Designing a nanobody against a phosphohexomutase domain

How does a binder grip a mostly helical surface where acidic side chains mingle with basic ones and a few leucines? Burying a charge costs hydration, so each needs a partner or room to stay wet. Our target is an alpha-D-phosphohexomutase C-terminal domain-containing protein from Gammaproteobacteria.

Target: MIPWLLVAGIMSSSGKPLSELVNDRMKLFPCSGEINRKLTDPRGALEVIREHYSADALCVDETDGLSFEFTDWRFNLRMSNTEPVIRLNVESRGDPALMTKQTDEILALLKDQ

Starting nanobody: QVQLVESGGGLVQAEGSLRLSCLVSGDVDDDSLLGWYRQAPGKQREFVARIRTARNTHYADSVRGRFTISKDNSKKTLYLQMGSLQPEDTAVYYCRLIIEDGYWGQGTQVTVSS

Predicted structure:
């Protein structure tokens, strides 16, 4: 499931300002924000993440980097087109601790590359 | 805070086997990602294996099929069963809690003689 399509629908029907809708969404779907890391081998790091998470993912979309969805959380990991930088976004369903835990784990695996 | 203490290293002949243990103490969930890394003389530390659950394990290509990682959550212990050991496996082996600023053990030496 893509939570952003749901958010767009709520925004259209609710009449709330964007800032309030963003705050409401963050309570339902805690997120890491965009985390950037400069890496020696960003492509190798992407492959490690793909290998690590593929067996457990419910949905995989590689249209814009790696977008993996799990029962209660998801992430997107992509390379910058212009710098040796990887960009990570992690989100959970109502569980800030899960979001933080998975973020720290992904960052650790990236740093090993 | 977390502490990791490796044991079970030693001298073994090529084609031999060893089992490494890592006692984990502190605030570590049954669901935490734990792993083994190694550092040979003059080389950078490299990944060996990692585990979350019995069905979620990953290995470096150089050890796949020869090494088996496992853990016993009731004993707070991570294991590495090393088989078909070769001289190239000679290294200090480290246990790690895999988080960004993760915790490392002090290491246990494994030496494989020909």

Numbering is sequential along each chain. Nothing here is measured in a laboratory: structures and outcomes alike are computed. Each round alters the baseline, the best nanobody so far.

Round 1. The binder's Ile99, in CDR3, rests against the target's Asp104. How does changing isoleucine 99 to leucine affect affinity? Prediction: it probably rises, and this becomes the baseline. Leucine keeps that contact, while the binder's His58 gains a hydrogen bond to the target's Glu51. The local contacts do not explain the gain.

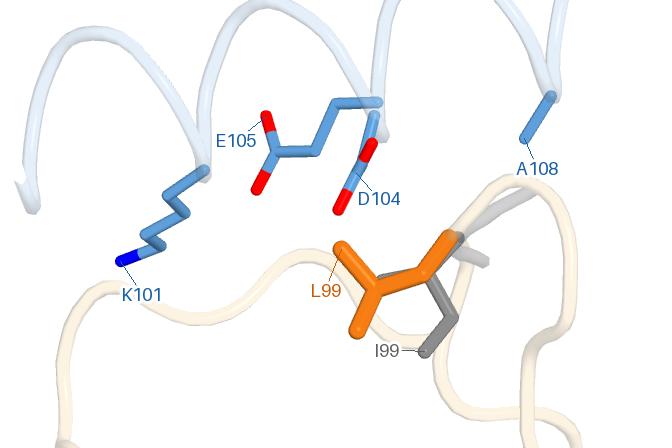
Isoleucine 99 to leucine near the target's Asp104 and Glu105, with the old side chain gray, the new orange and target residues blue. In every panel, a dashed line is a polar contact in that particular model; only those that persist from model to model count as bonds in the text.

Round 2. The binder's Asp101, in CDR3, has no lasting target contact. Does aspartate 101 to asparagine give the target a stronger partner? Prediction: no, an equivalent one, so the baseline stays. Asparagine is equally unengaged, suggesting this charge matters little. The binder's Arg50 and His58 lose their bonds to the target's Glu51 without evident cost.

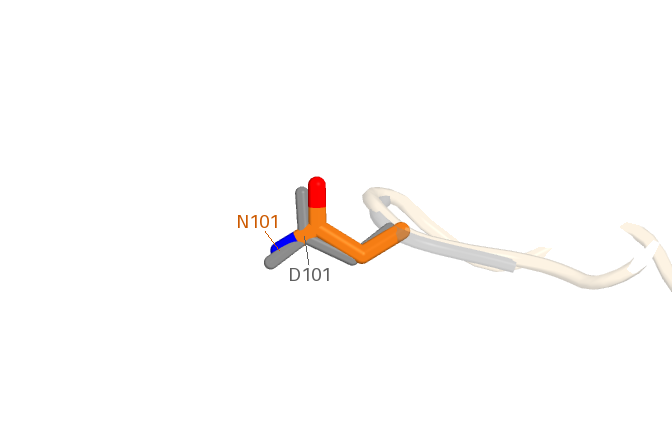
Aspartate 101 to asparagine, with no target residue close enough to draw.

Round 3. CDR3's Ile98 grazes the target's Glu105, Ala108 and Leu109. Does isoleucine 98 to valine at least match the baseline? Prediction: no, it falls short. The smaller valine grazes the same residues. The bonds to the target's Glu51 disappear, but that was harmless in round 2, so the cause is unclear.

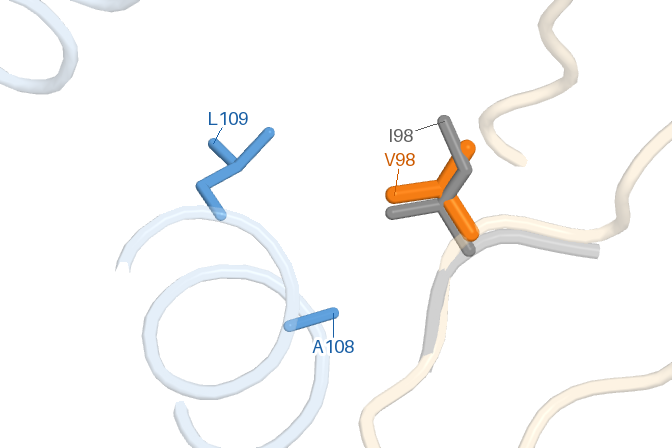
Isoleucine 98 to valine beside the target's Ala108 and Leu109.

Round 4. CDR1's Asp31 salt-bridges the target's Lys101, CDR2's His58 hydrogen-bonds its Glu51 and His52, and Leu99 meets its Asp104. Would aspartate 31 to glutamate, histidine 58 to asparagine and leucine 99 to asparagine together improve binding? Prediction: no, a setback. The nanobody docks differently: Glu31 has no stable partner, Asn58 brushes the target's Arg43, and Asn99 makes a backbone hydrogen bond with its Gln113. No single substitution can be blamed.

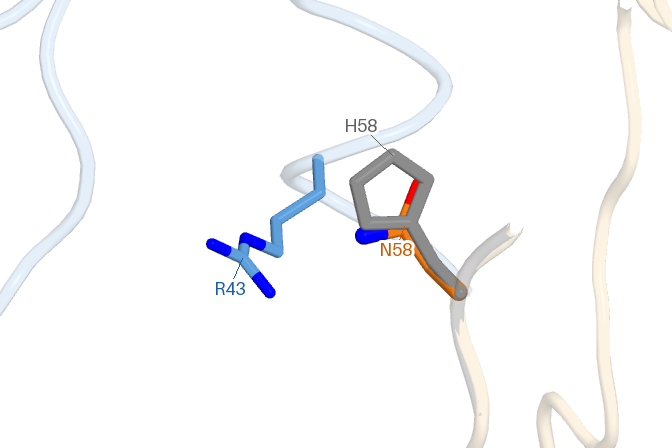
Histidine 58 to asparagine near the target's Arg43, with the old binder laid onto the new pose.

Round 5. CDR1's Leu33 nestles among the target's His52, Glu105 and Leu109. Is leucine 33 to arginine positive, negative or null for affinity? Prediction: strongly negative, most likely. No reliable binding arrangement emerges. Despite the nearby glutamate, a long, charged side chain probably suits this partly nonpolar patch poorly.

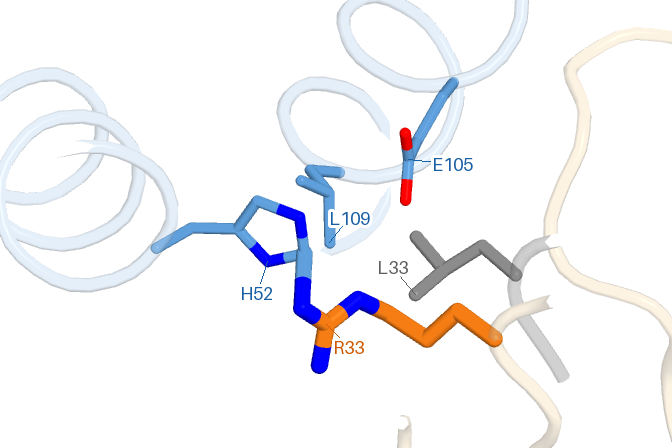
Leucine 33 to arginine among the target's His52, Glu105 and Leu109.

Round 6. CDR3's Glu100 salt-bridges the target's Arg37, touches its Leu107 and bonds backbone to backbone with its similarly charged Asp104. What does glutamate 100 to histidine do to affinity? Prediction: it probably lowers it. Histidine retains the backbone bond and Leu107 contact but loses the salt bridge, which apparently outweighs any repulsion from Asp104.

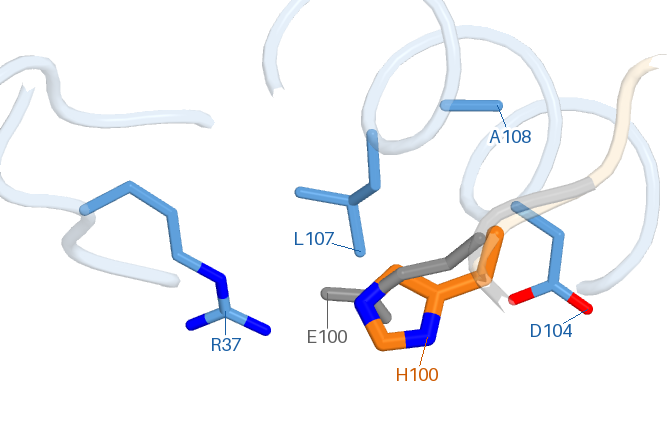
Glutamate 100 to histidine near the target's Arg37, Asp104 and Leu107.

Round 7. CDR2's Thr57 has no regular partner, His58 bonds to the target's Glu51 and His52, and Leu99 touches its Asp104. Do threonine 57 to isoleucine, histidine 58 to tyrosine and leucine 99 to valine make a stronger partner? Prediction: no, a weaker one. Ile57 stays unengaged and Val99 still meets Asp104. Tyr58 lies against both histidine's partners but hydrogen-bonds only to the His52 backbone. Lost polar bonds may contribute, though the three effects are inseparable.

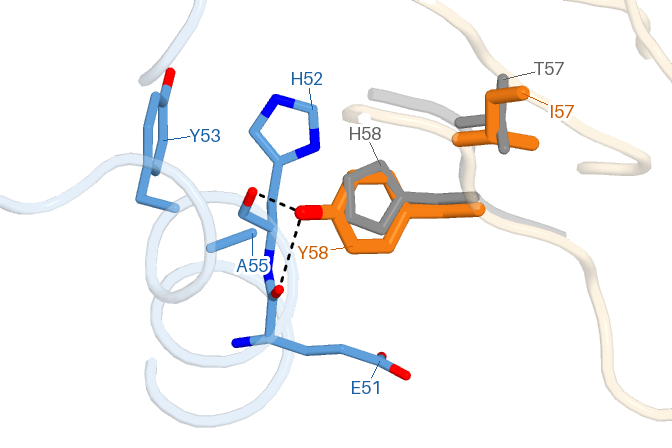
Histidine 58 to tyrosine and threonine 57 to isoleucine near the target's Glu51 and His52.

Round 8. In CDR1, Asp29 salt-bridges the target's Lys101, while Ser32 skims that lysine and Glu105. CDR2's Arg52 sits near the lysine and pairs with the glutamate. Can aspartate 29 to tyrosine, serine 32 to alanine and arginine 52 to alanine hold the baseline's level? Prediction: no, they fall far short. The complex has no dependable arrangement, plausibly because two salt bridges are removed together.

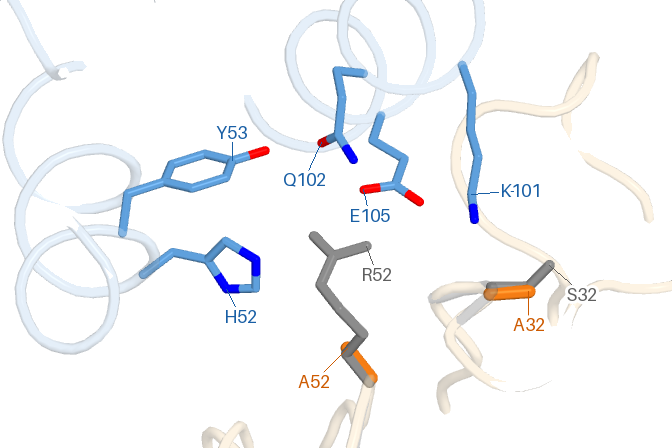
Arginine 52 to alanine and serine 32 to alanine near the target's Lys101 and Glu105, with the variant laid onto the earlier pose.

Round 9. The binder's Glu100 pairs with the target's Arg37 and adjoins its Asp104 and Leu107. Would glutamate 100 to tyrosine improve binding? Prediction: no, a setback. Tyrosine keeps the backbone bond and lies against the target's Asp104, Leu107 and Lys111. As with histidine, ring contact seemingly cannot replace the salt bridge.

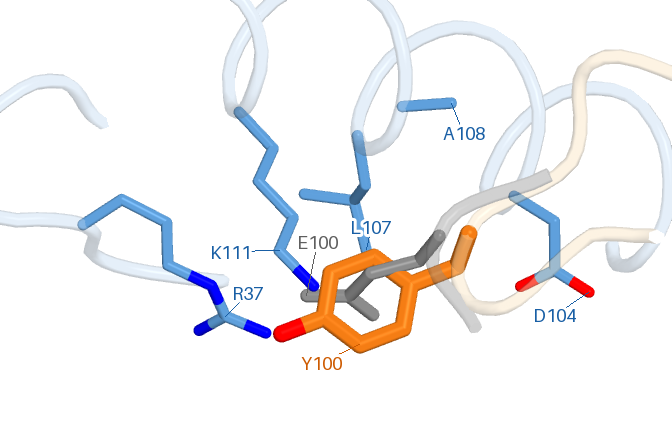
Glutamate 100 to tyrosine near the target's Arg37, Leu107 and Lys111.

Round 10. CDR2's Asn56 hydrogen-bonds the target's Asp56, His58 engages its Glu51 and His52, and the binder's Asp101 is unpartnered. How should we rate asparagine 56 to arginine, histidine 58 to tyrosine and aspartate 101 to asparagine? Prediction: positive, most likely, and all three enter the baseline. Arg56 salt-bridges the target's Asp56 and leans on its Ala55, Tyr58 holds its His52, and Asn101 remains free. Leu99 now also reaches the target's Glu105. The new charge pair is a plausible cause, but is never tested alone.

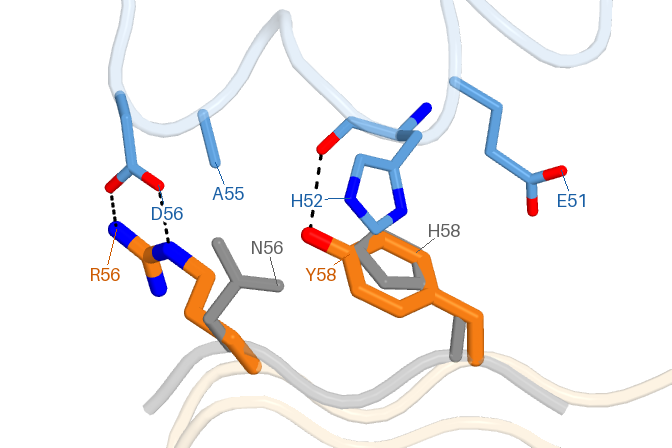
Histidine 58 to tyrosine and asparagine 56 to arginine beside the target's His52, Ala55 and Asp56.

Round 11. The binder's Ser32 skims the target's Lys101, Tyr58 holds its His52, and Ile98 grazes its Glu105, Ala108 and Leu109. How do serine 32 to tryptophan, tyrosine 58 to glutamine and isoleucine 98 to tyrosine change affinity? Prediction: they probably lower it sharply. Trp32 presses on Lys101, Gln58 hydrogen-bonds His52, and Tyr98 meets Ala108 and Leu109. However, the binder's Arg50 releases the target's His52, and Leu99 leaves its Glu105. The added bulk may disturb the overall fit.

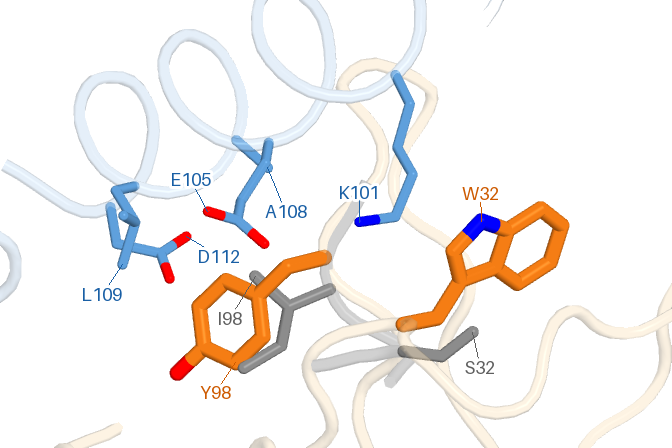
Isoleucine 98 to tyrosine and serine 32 to tryptophan near the target's Lys101, Ala108 and Leu109.

Round 12. The binder's Leu99 lies across the target's Asp104 and Glu105. Does leucine 99 to serine yield a stronger partner? Prediction: no, an equivalent one, and leucine stays. Serine only brushes the target's Asp104 and Ala108, and the binder's Asp29 loses its salt bridge. Leucine's packing appears dispensable here.

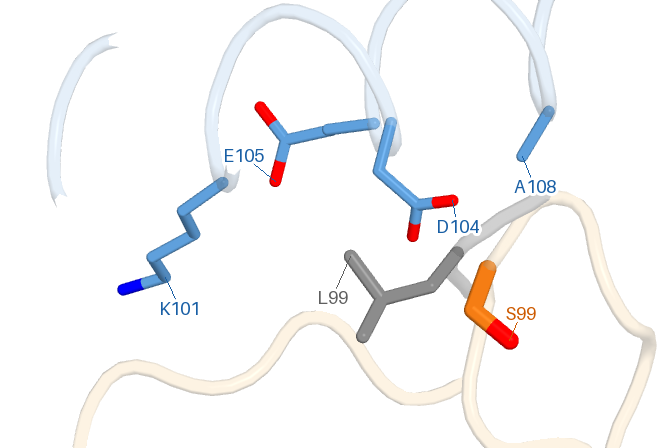
Leucine 99 to serine near the target's Asp104, Glu105 and Ala108.

Round 13. The binder's Arg52 and Glu100 salt-bridge the target's Glu105 and Arg37 respectively, while Leu99 covers its Asp104 and Glu105. Do arginine 52 to asparagine, leucine 99 to isoleucine and glutamate 100 to alanine keep pace with the baseline? Prediction: no, they fall far short. Asn52 grazes the target's His52 and Asp56, Ile99 skims its Asp104 and Ala108, and Ala100 merely rests on Asp104. Losing both salt bridges is the likeliest explanation.

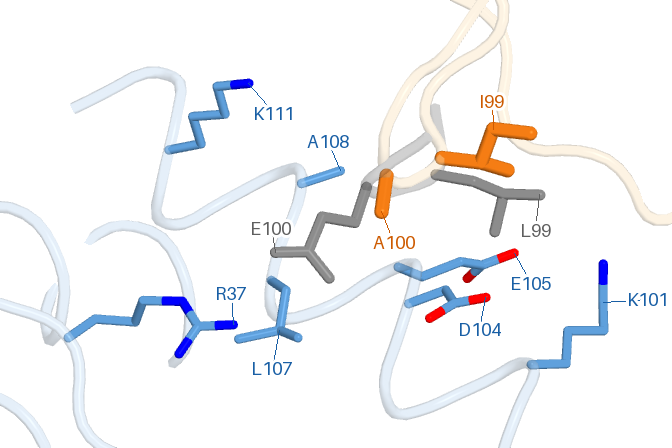
Glutamate 100 to alanine and leucine 99 to isoleucine near the target's Arg37, Asp104 and Glu105.

Round 14. The binder's Leu99 still contacts the target's Asp104 and Glu105. Would leucine 99 to threonine be an improvement? Prediction: no, a lateral change, so the baseline stands. Like serine, threonine lightly touches the target's Asp104 and Ala108, suggesting that this polar neighborhood tolerates a small hydroxyl side chain.

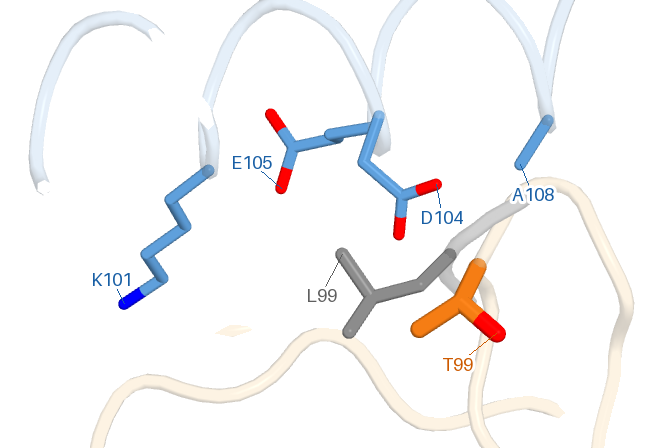
Leucine 99 to threonine near the target's Asp104 and Ala108.

Round 15. The binder's Ile98 still grazes the target's Glu105, Ala108 and Leu109. On this baseline, is isoleucine 98 to valine positive, negative or null? Prediction: positive, most likely, and it is carried forward. Valine settles against the target's Leu109, the binder's Arg50 gains a salt bridge to the target's Asp112, and Tyr58 meets its Glu51. The reversal from round 3 suggests that the smaller side chain improves the fit only alongside round 10's changes.

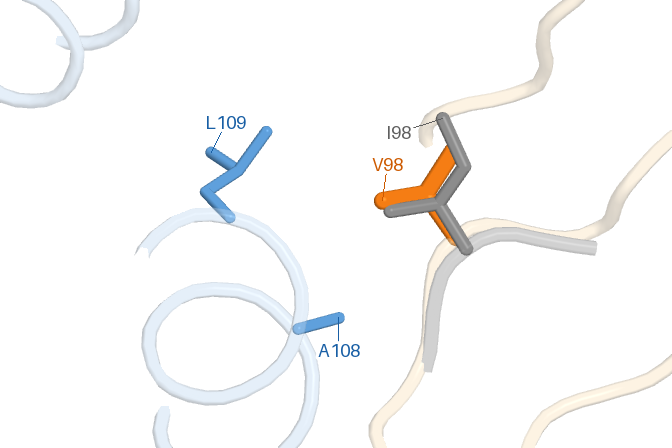
Isoleucine 98 to valine beside the target's Ala108 and Leu109.

Round 16. With Val98 next door, the binder's Leu99 touches the target's Asp104 and Glu105. How does leucine 99 to serine change affinity now? Prediction: it probably stays about the same, and leucine remains. Serine again only skims the target's Asp104 and Ala108, while the binder's Asp29 adds packing against the target's Lys101. The position again seems forgiving.

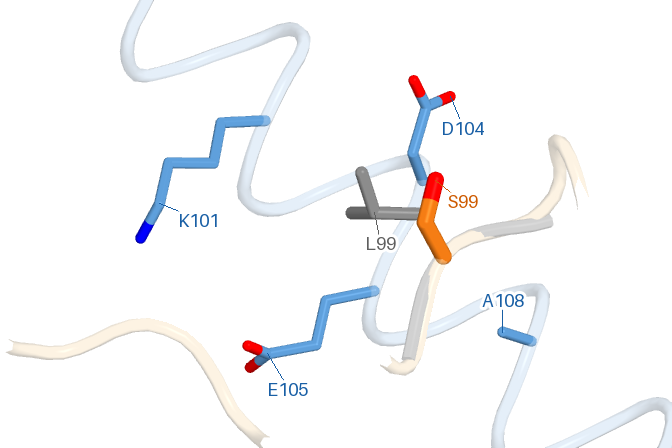
Leucine 99 to serine near the target's Lys101, Asp104 and Ala108.

The best design comes from round 15 and carries Arg56, Tyr58, Val98, Leu99 and Asn101. Its interface is confidently modelled, and its predicted binding is far better than the starting nanobody's.

Final nanobody: QVQLVESGGGLVQAEGSLRLSCLVSGDVDDDSLLGWYRQAPGKQREFVARIRTARRTYYADSVRGRFTISKDNSKKTLYLQMGSLQPEDTAVYYCRLVLENGYWGQGTQVTVSS

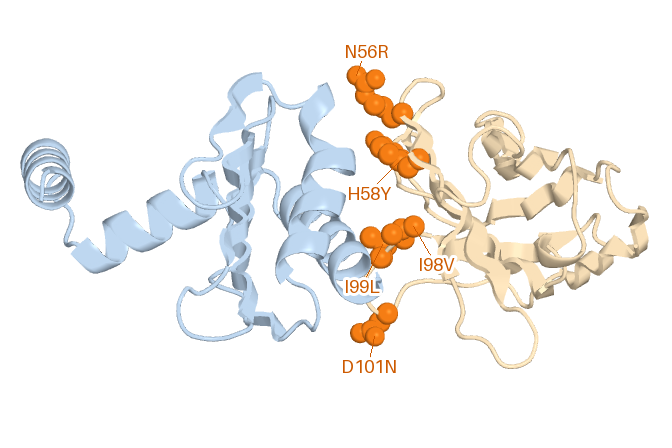
The final complex, with the target pale blue, the binder pale orange and side chains that differ from the start as orange spheres.

What, then, does this target want? The predictions favor complementary charges around a compact nonpolar center. On the binder, that means acids at 29 and 31 for the target's Lys101, and at 100 for its Arg37. It means arginines at 52 for the target's Glu105, at 56 for its Asp56, and at 50 and 96 for its Asp112, which the framework's Tyr37 also hydrogen-bonds. Of these charges, only Glu100 is tested by single substitutions.

The binder's Leu33 and, in the final setting, Val98 suit the target's Leu109, while Tyr58 lies against its Glu51 and His52. Binder position 99 accepts leucine or a small polar residue, and 101 seems indifferent between aspartate and asparagine. The predictions disfavor arginine at 33, rings in place of Glu100, removing several salt bridges at once and, less certainly, bulky aromatics at 32 and 98.